# Side-chain swaps in a minibinder against a PadR family regulator

The target was a PadR family transcriptional regulator from Nocardiopsaceae.

Target sequence: MHDVKITITVAKVLKAFLEDASAPRYGFDLMRDTQLASGTLYPILARLEKAEWLTSEFEDIDEEAEGRPARRFYTITANGASSARIGLAELHAQIWPGARRFRLGHQEGTA

Starting binder sequence: MERFFAPLSRELRRLLREIARDLYRGRIYDPDEAARARRAARRQGLTEEEYDILLDAVLLYYYTPPYRDEEYGRELLRRARRILRRLA

All structures and effects on binding described here came from a structure prediction model, not from laboratory measurement.

(1) Two swaps in the starting binder, the first parent, took tyrosine 24 to arginine and leucine 60 to tyrosine. The predicted effect was negative, and the parent was kept. Tyr24 had rested against target Phe58 and hydrogen-bonded with target Ala70 and Arg72, whereas arginine only grazed them. Tyr60 preserved leucine's contact with target Phe28, which binder Thr64 now joined. The losses at position 24 seemed the likelier cause, although neither swap was tested alone.

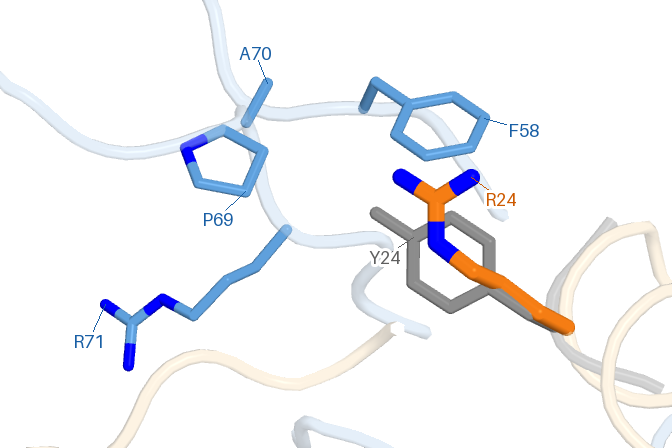
Binder tyrosine 24 (gray) to arginine (orange), with target Phe58, Pro69, Ala70 and Arg71 in blue. Throughout, dashed lines are the polar contacts of just the one model drawn; the text follows the consensus of the predictions, so the two can differ.

(2) Changing aspartate 56 to leucine and tyrosine 72 to glutamate had a strongly negative predicted effect. In the parent, Asp56 lay against target Met31 and hydrogen-bonded to both the backbone and side chain of target Ser38, while Tyr72 covered target Phe28 and Arg32. The variant could not be placed reliably. Leucine's lack of hydrogen-bonding groups, the loss of the aromatic ring, or both may have been responsible.

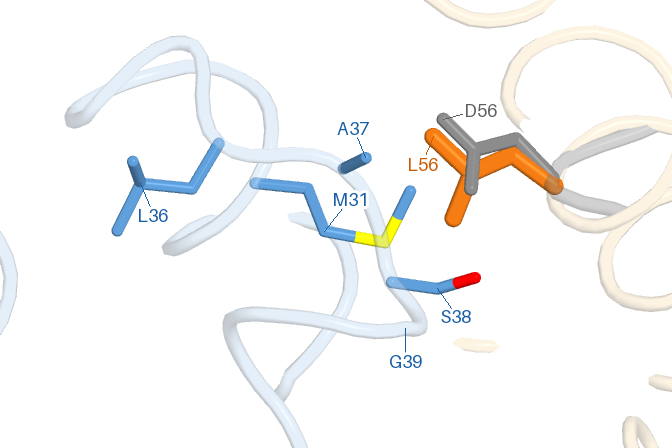
Aspartate 56 to leucine, overlaid on the parent's pose, with target Met31, Ala37 and Ser38.

(3) For aspartate 56 to lysine with glutamate 70 to arginine, the predicted effect was also strongly negative, and no dependable binding mode emerged. Both swaps reversed a charge. Lysine could not accept hydrogen bonds from target Ser38 as aspartate had, and arginine would be expected to repel target Arg32, the salt-bridge partner of Glu70.

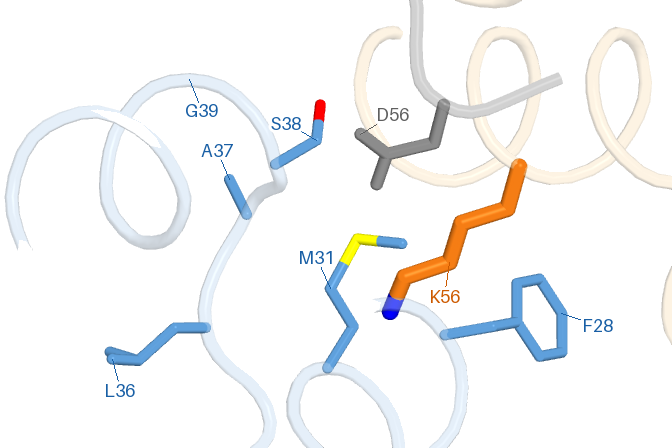
Aspartate 56 to lysine, with target Phe28, Met31 and Ser38.

(4) Leucine 46 to isoleucine and leucine 55 to arginine were together neutral in the prediction and were not adopted. Loop position 46 made no lasting target contact in either form. Arg55 hydrogen-bonded to target Ser38, which leucine had only brushed. Further hydrogen bonds appeared around binder helix 2, but Tyr24 let go of target Phe58 and Ala70, and binder Asp52 left target Ala37. The gains and losses may have cancelled.

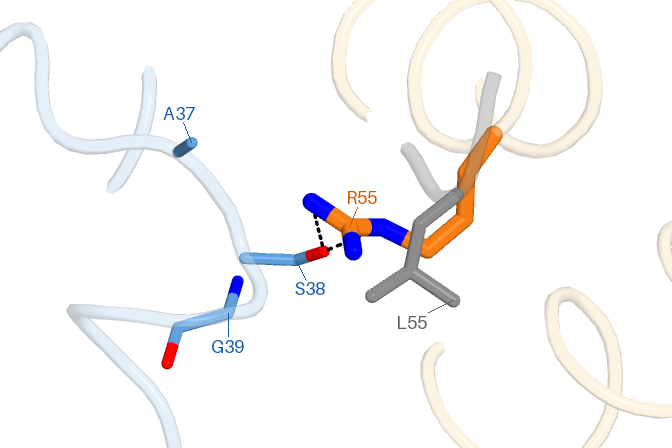
Leucine 55 to arginine, with target Ala37, Ser38 and Gly39.

(5) Swapping threonine 64 to alanine and arginine 68 to alanine gave a positive predicted effect, and this variant became the parent. Ala64, in a loop, settled against target Phe28, which threonine had scarcely reached. Binder Leu59 also gained contact with that ring and binder Tyr72 with target Met31, although the salt bridge from Glu70 to target Arg32 was lost. Binder position 68 had no steady contact before or after. A small nonpolar residue at 64 may have allowed a closer fit, but the two swaps were not separated.

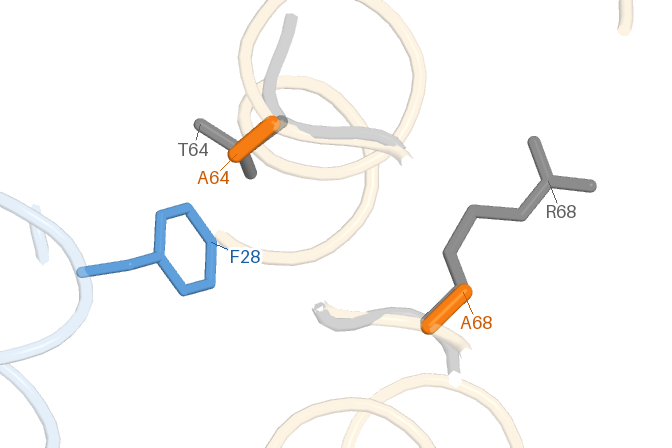
Threonine 64 to alanine and arginine 68 to alanine, with target Phe28.

(6) The single swap of leucine 60 to asparagine was strongly negative in its predicted effect. Leu60, on helix 4, had been one of several binder side chains surrounding target Phe28, and the variant yielded no trustworthy complex. A polar amide was probably a poor partner for that hydrophobic ring.

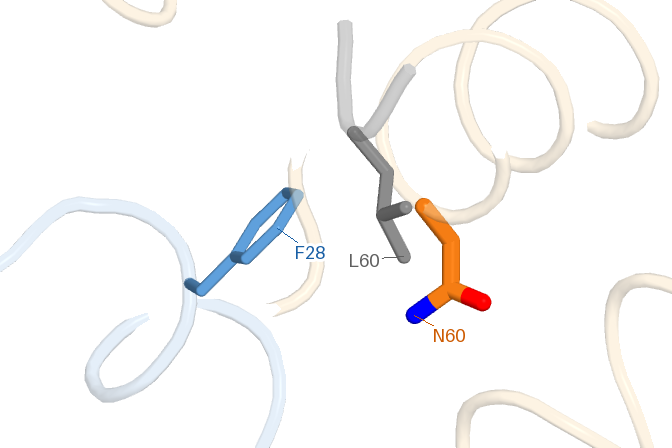
Leucine 60 to asparagine, with target Phe28.

(7) Tyrosine 29 to alanine had a neutral predicted effect, so the parent stayed. The tyrosine had reached from a binder loop to target Pro43, and alanine made no persistent contact in its place. That interaction apparently contributed little.

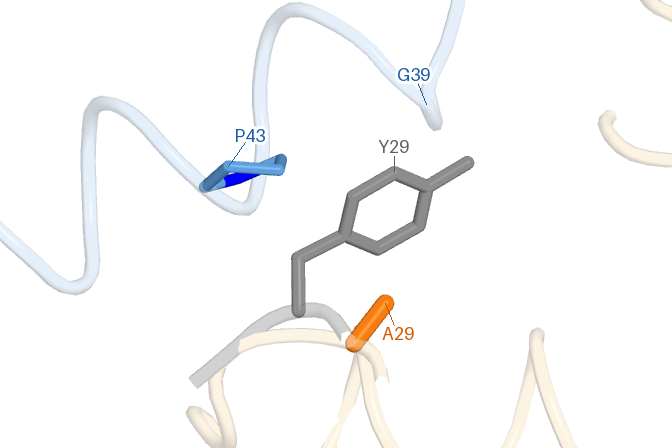
Tyrosine 29 to alanine, with target Gly39 and Pro43.

(8) A variant combining proline 66 to aspartate with tyrosine 72 to tryptophan had a negative predicted effect. Asp66 stayed against target Arg68 and added a salt bridge to target Arg71. Trp72 met the same target residues as tyrosine (Phe28, Met31 and Arg32), but binder Leu76 lost its contact with Phe28. The larger ring may have crowded out Leu76, though a cost from removing the proline could not be excluded.

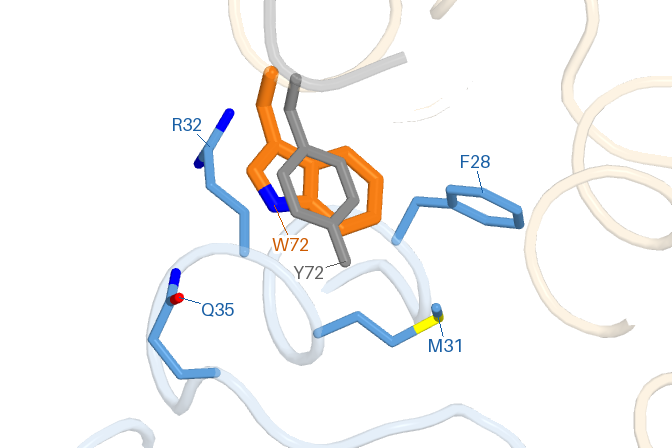
Tyrosine 72 to tryptophan, with target Phe28, Met31, Arg32 and Gln35.

(9) With leucine 23 to tyrosine, the predicted effect was positive, and the swap was carried into a new parent. Leu23, on helix 2, had touched target Ser38, Tyr42 and Pro43. Tyrosine kept the first two and exchanged Pro43 for Gly39, while binder Glu70 regained its salt bridge with target Arg32. The flat ring plausibly suited the helix surface that glycine, having no side chain, left open.

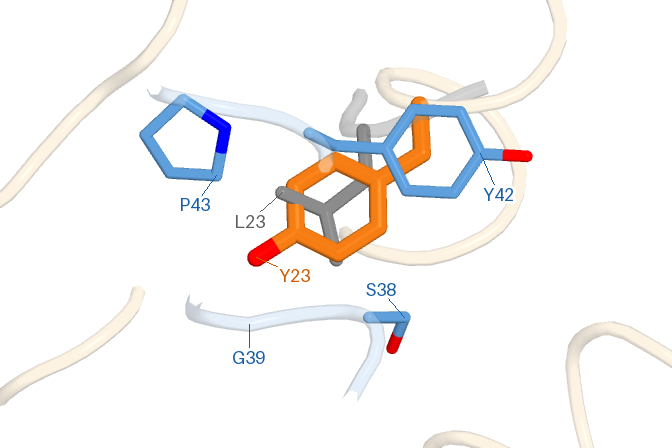
Leucine 23 to tyrosine, with target Ser38, Gly39, Tyr42 and Pro43.

(10) Tyrosine 23 to isoleucine, paired with leucine 59 to proline, produced a strongly negative predicted effect. Ile23 gave up the ring's packing and made only a backbone hydrogen bond to target Tyr42. Pro59 retained target Phe28 but lost Tyr42. The binder shifted, and its Tyr24 moved from target Phe58 and Ala70 to Arg71. Reduced packing around Tyr42 and strain from a proline within helix 4 were both plausible causes.

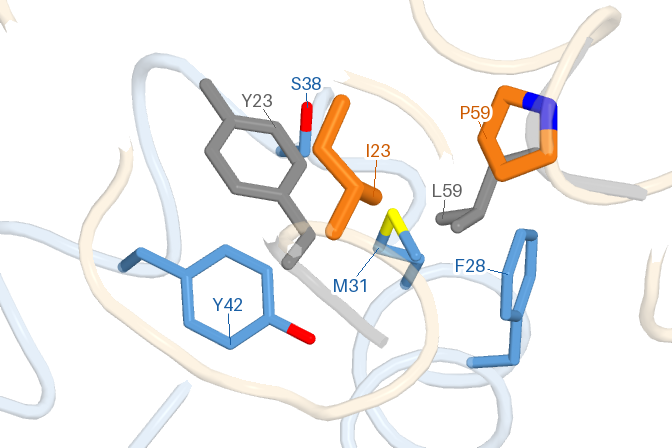
Tyrosine 23 to isoleucine and leucine 59 to proline, with the parent overlaid on the variant's pose beside target Phe28, Met31, Ser38 and Tyr42.

(11) Changing proline 65 to leucine alone had a strongly negative predicted effect. Pro65 had sat against target Pro69, and without it the binder's placement became uncertain. Since leucine is also nonpolar, the result suggested a need for proline's compact shape or its rigid backbone at the start of helix 5.

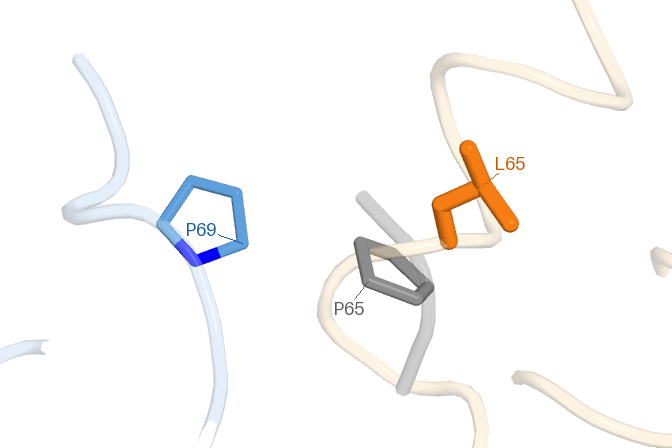
Proline 65 to leucine, overlaid on the parent's pose, with target Pro69.

(12) The predicted effect of arginine 25 to serine with tyrosine 72 to phenylalanine was neutral, and neither was retained. Position 25 hydrogen-bonded to target Arg72 through its backbone, which serine still supplied. Binder Phe72 covered target Phe28, Met31 and Arg32 as tyrosine had, suggesting that the hydroxyl was dispensable.

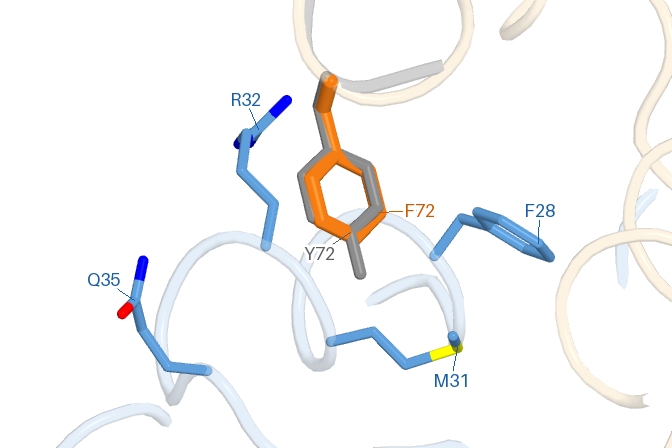
Tyrosine 72 to phenylalanine, with target Phe28, Met31, Arg32 and Gln35.

(13) Leucine 55 to phenylalanine was strongly negative in the prediction. Leucine had only skimmed target Ser38 and Gly39, whereas phenylalanine lay against Ser38, with no losses elsewhere. The contacts did not explain this result.

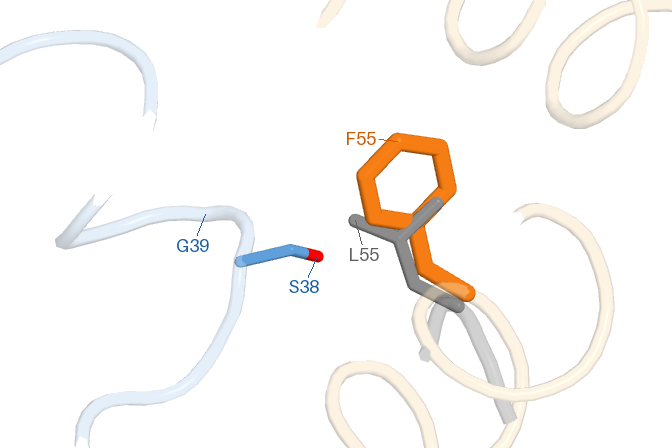
Leucine 55 to phenylalanine, with target Ser38 and Gly39.

(14) Swapping aspartate 56 to tyrosine gave a strongly negative predicted effect, with no reliable arrangement of the two chains. Unlike variants 2 and 3, this one isolated position 56. A bulky ring probably could not fit beside target Met31 while reproducing the small carboxylate's hydrogen bonds to target Ser38.

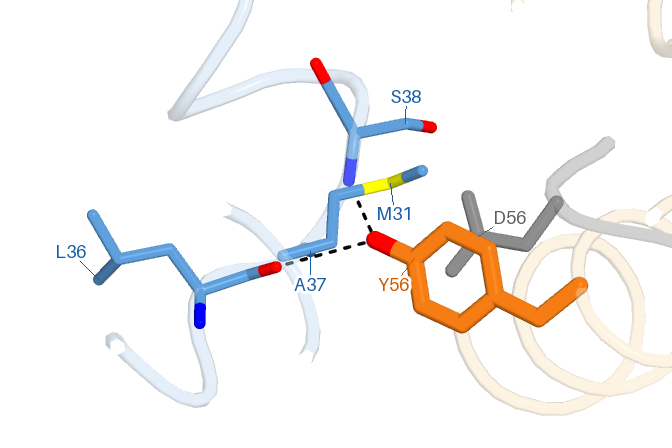
Aspartate 56 to tyrosine, with target Met31, Leu36, Ala37 and Ser38.

(15) For proline 66 to glutamate, the predicted effect was neutral, and the parent stood. Proline had leaned on target Arg68, while glutamate contacted and formed salt bridges with both target Arg68 and Arg71. The cost of shedding water and ordering these flexible side chains may have offset their attraction.

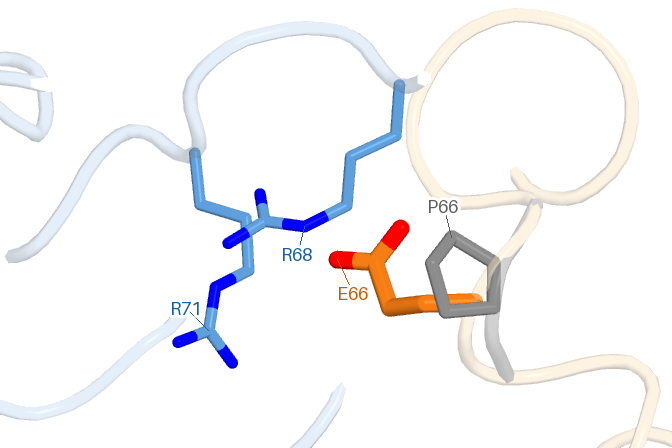
Proline 66 to glutamate, with target Arg68 and Arg71.

(16) Proline 66 to alanine likewise had a negligible predicted effect and was not kept. Alanine hardly reached target Arg68, so that contact appeared unimportant. The tolerance of this position also pointed toward tryptophan as the liability in variant 8, without proving it.

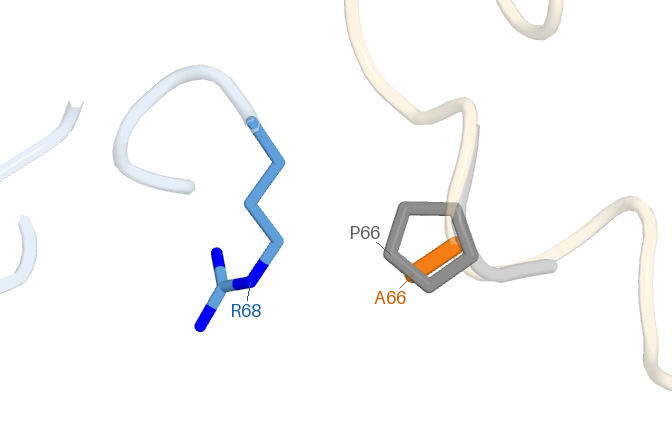
Proline 66 to alanine, with target Arg68.

(17) When tyrosine 63 to proline was combined with tyrosine 67 to tryptophan, the predicted effect was strongly negative. Tyr67 had packed against target Phe28 and Asp29 and hydrogen-bonded to target Asp29 and Arg71. Tryptophan touched Phe28 and Arg71 but made neither bond. Pro63 engaged target Pro69 more fully than tyrosine had, yet binder Pro65 lost that contact and binder Ala64 left target Phe28. The missing hydrogen bonds or a distorted end of helix 4 could each have contributed.

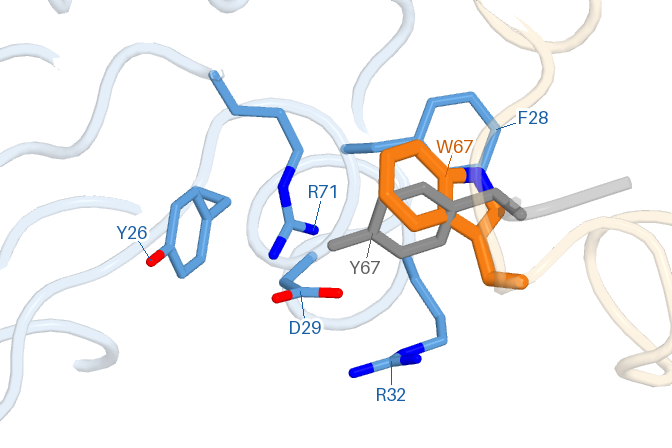
Tyrosine 67 to tryptophan, with target Phe28, Asp29 and Arg71.

(18) Arginine 25 to glutamate and leucine 59 to threonine together had a negative predicted effect. Glu25 preserved the backbone hydrogen bond to target Arg72. The shorter Thr59 still met target Phe28 but no longer reached target Tyr42, and binder Ile28 picked up a contact with target Lys50. The lost packing was the more evident explanation, although the charge reversal was not tested separately.

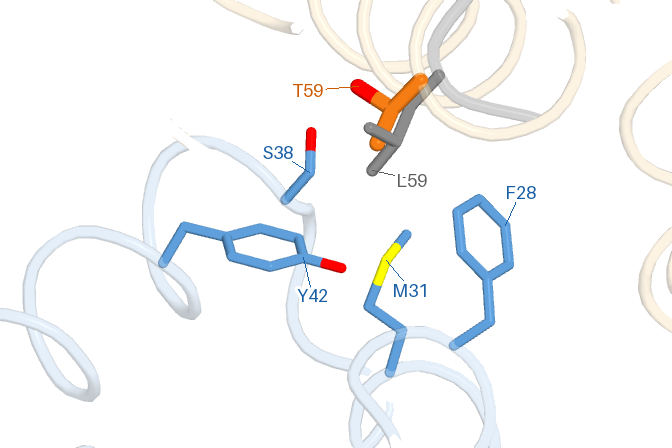
Leucine 59 to threonine, with target Phe28, Met31, Ser38 and Tyr42.

(19) Aspartate 56 to proline with glutamate 70 to glutamine gave a strongly negative predicted effect. Pro56 rested against target Met31 and Ser38 without aspartate's hydrogen bonds, and uncharged Gln70 lost the salt bridge to target Arg32. Because variant 5 had improved despite losing that bridge, the swap within helix 4 probably mattered more.

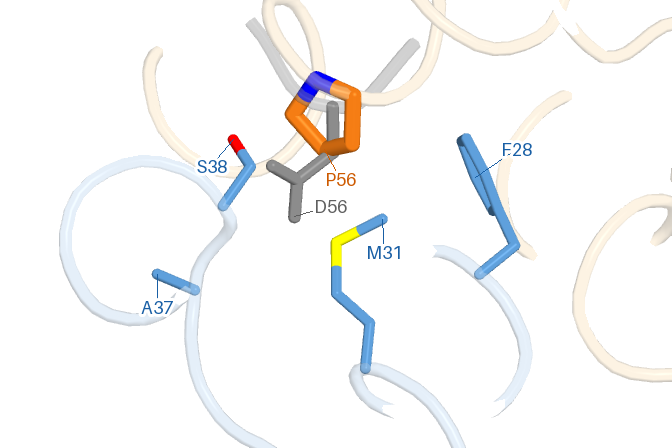
Aspartate 56 to proline, with target Phe28, Met31, Ala37 and Ser38.

The best design overall was variant 9, which carried leucine 23 to tyrosine, threonine 64 to alanine and arginine 68 to alanine. Relative to the starting binder, their combined predicted effect was strongly positive, and the interface was modelled with confidence.

Final binder sequence: MERFFAPLSRELRRLLREIARDYYRGRIYDPDEAARARRAARRQGLTEEEYDILLDAVLLYYYAPPYADEEYGRELLRRARRILRRLA

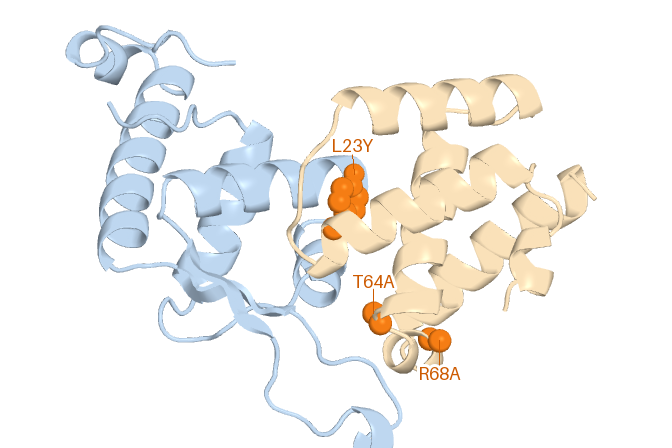
The whole final complex, with the target in pale blue, the binder in pale orange and the side chains that differ from the start as orange spheres.

The predictions favored a binder that enclosed target Phe28 in largely nonpolar side chains: Leu59, Leu60, Ala64, Tyr67, Leu76 and either tyrosine or phenylalanine at 72. Along the target helix bearing Ser38, Gly39 and Tyr42, they favored a hydrogen-bonding aspartate at binder position 56, a tyrosine ring at 23, and a leucine at 59 long enough to span target Phe28 and Tyr42. Binder Pro65 was preferred against target Pro69. Paired swaps, less conclusively, supported keeping binder Tyr24 against target Phe58 and Ala70, and binder Tyr67 bonded to target Asp29 and Arg71.

Binder positions 25, 29 and 66 tolerated smaller side chains, and extra salt bridges from 66 brought no predicted gain. The clearest changes to avoid, according to the predictions, were replacing Asp56 and introducing asparagine at 60, leucine at 65 or phenylalanine at 55. Every variant with a proline in helix 4 was also strongly disfavored, although each carried a second swap.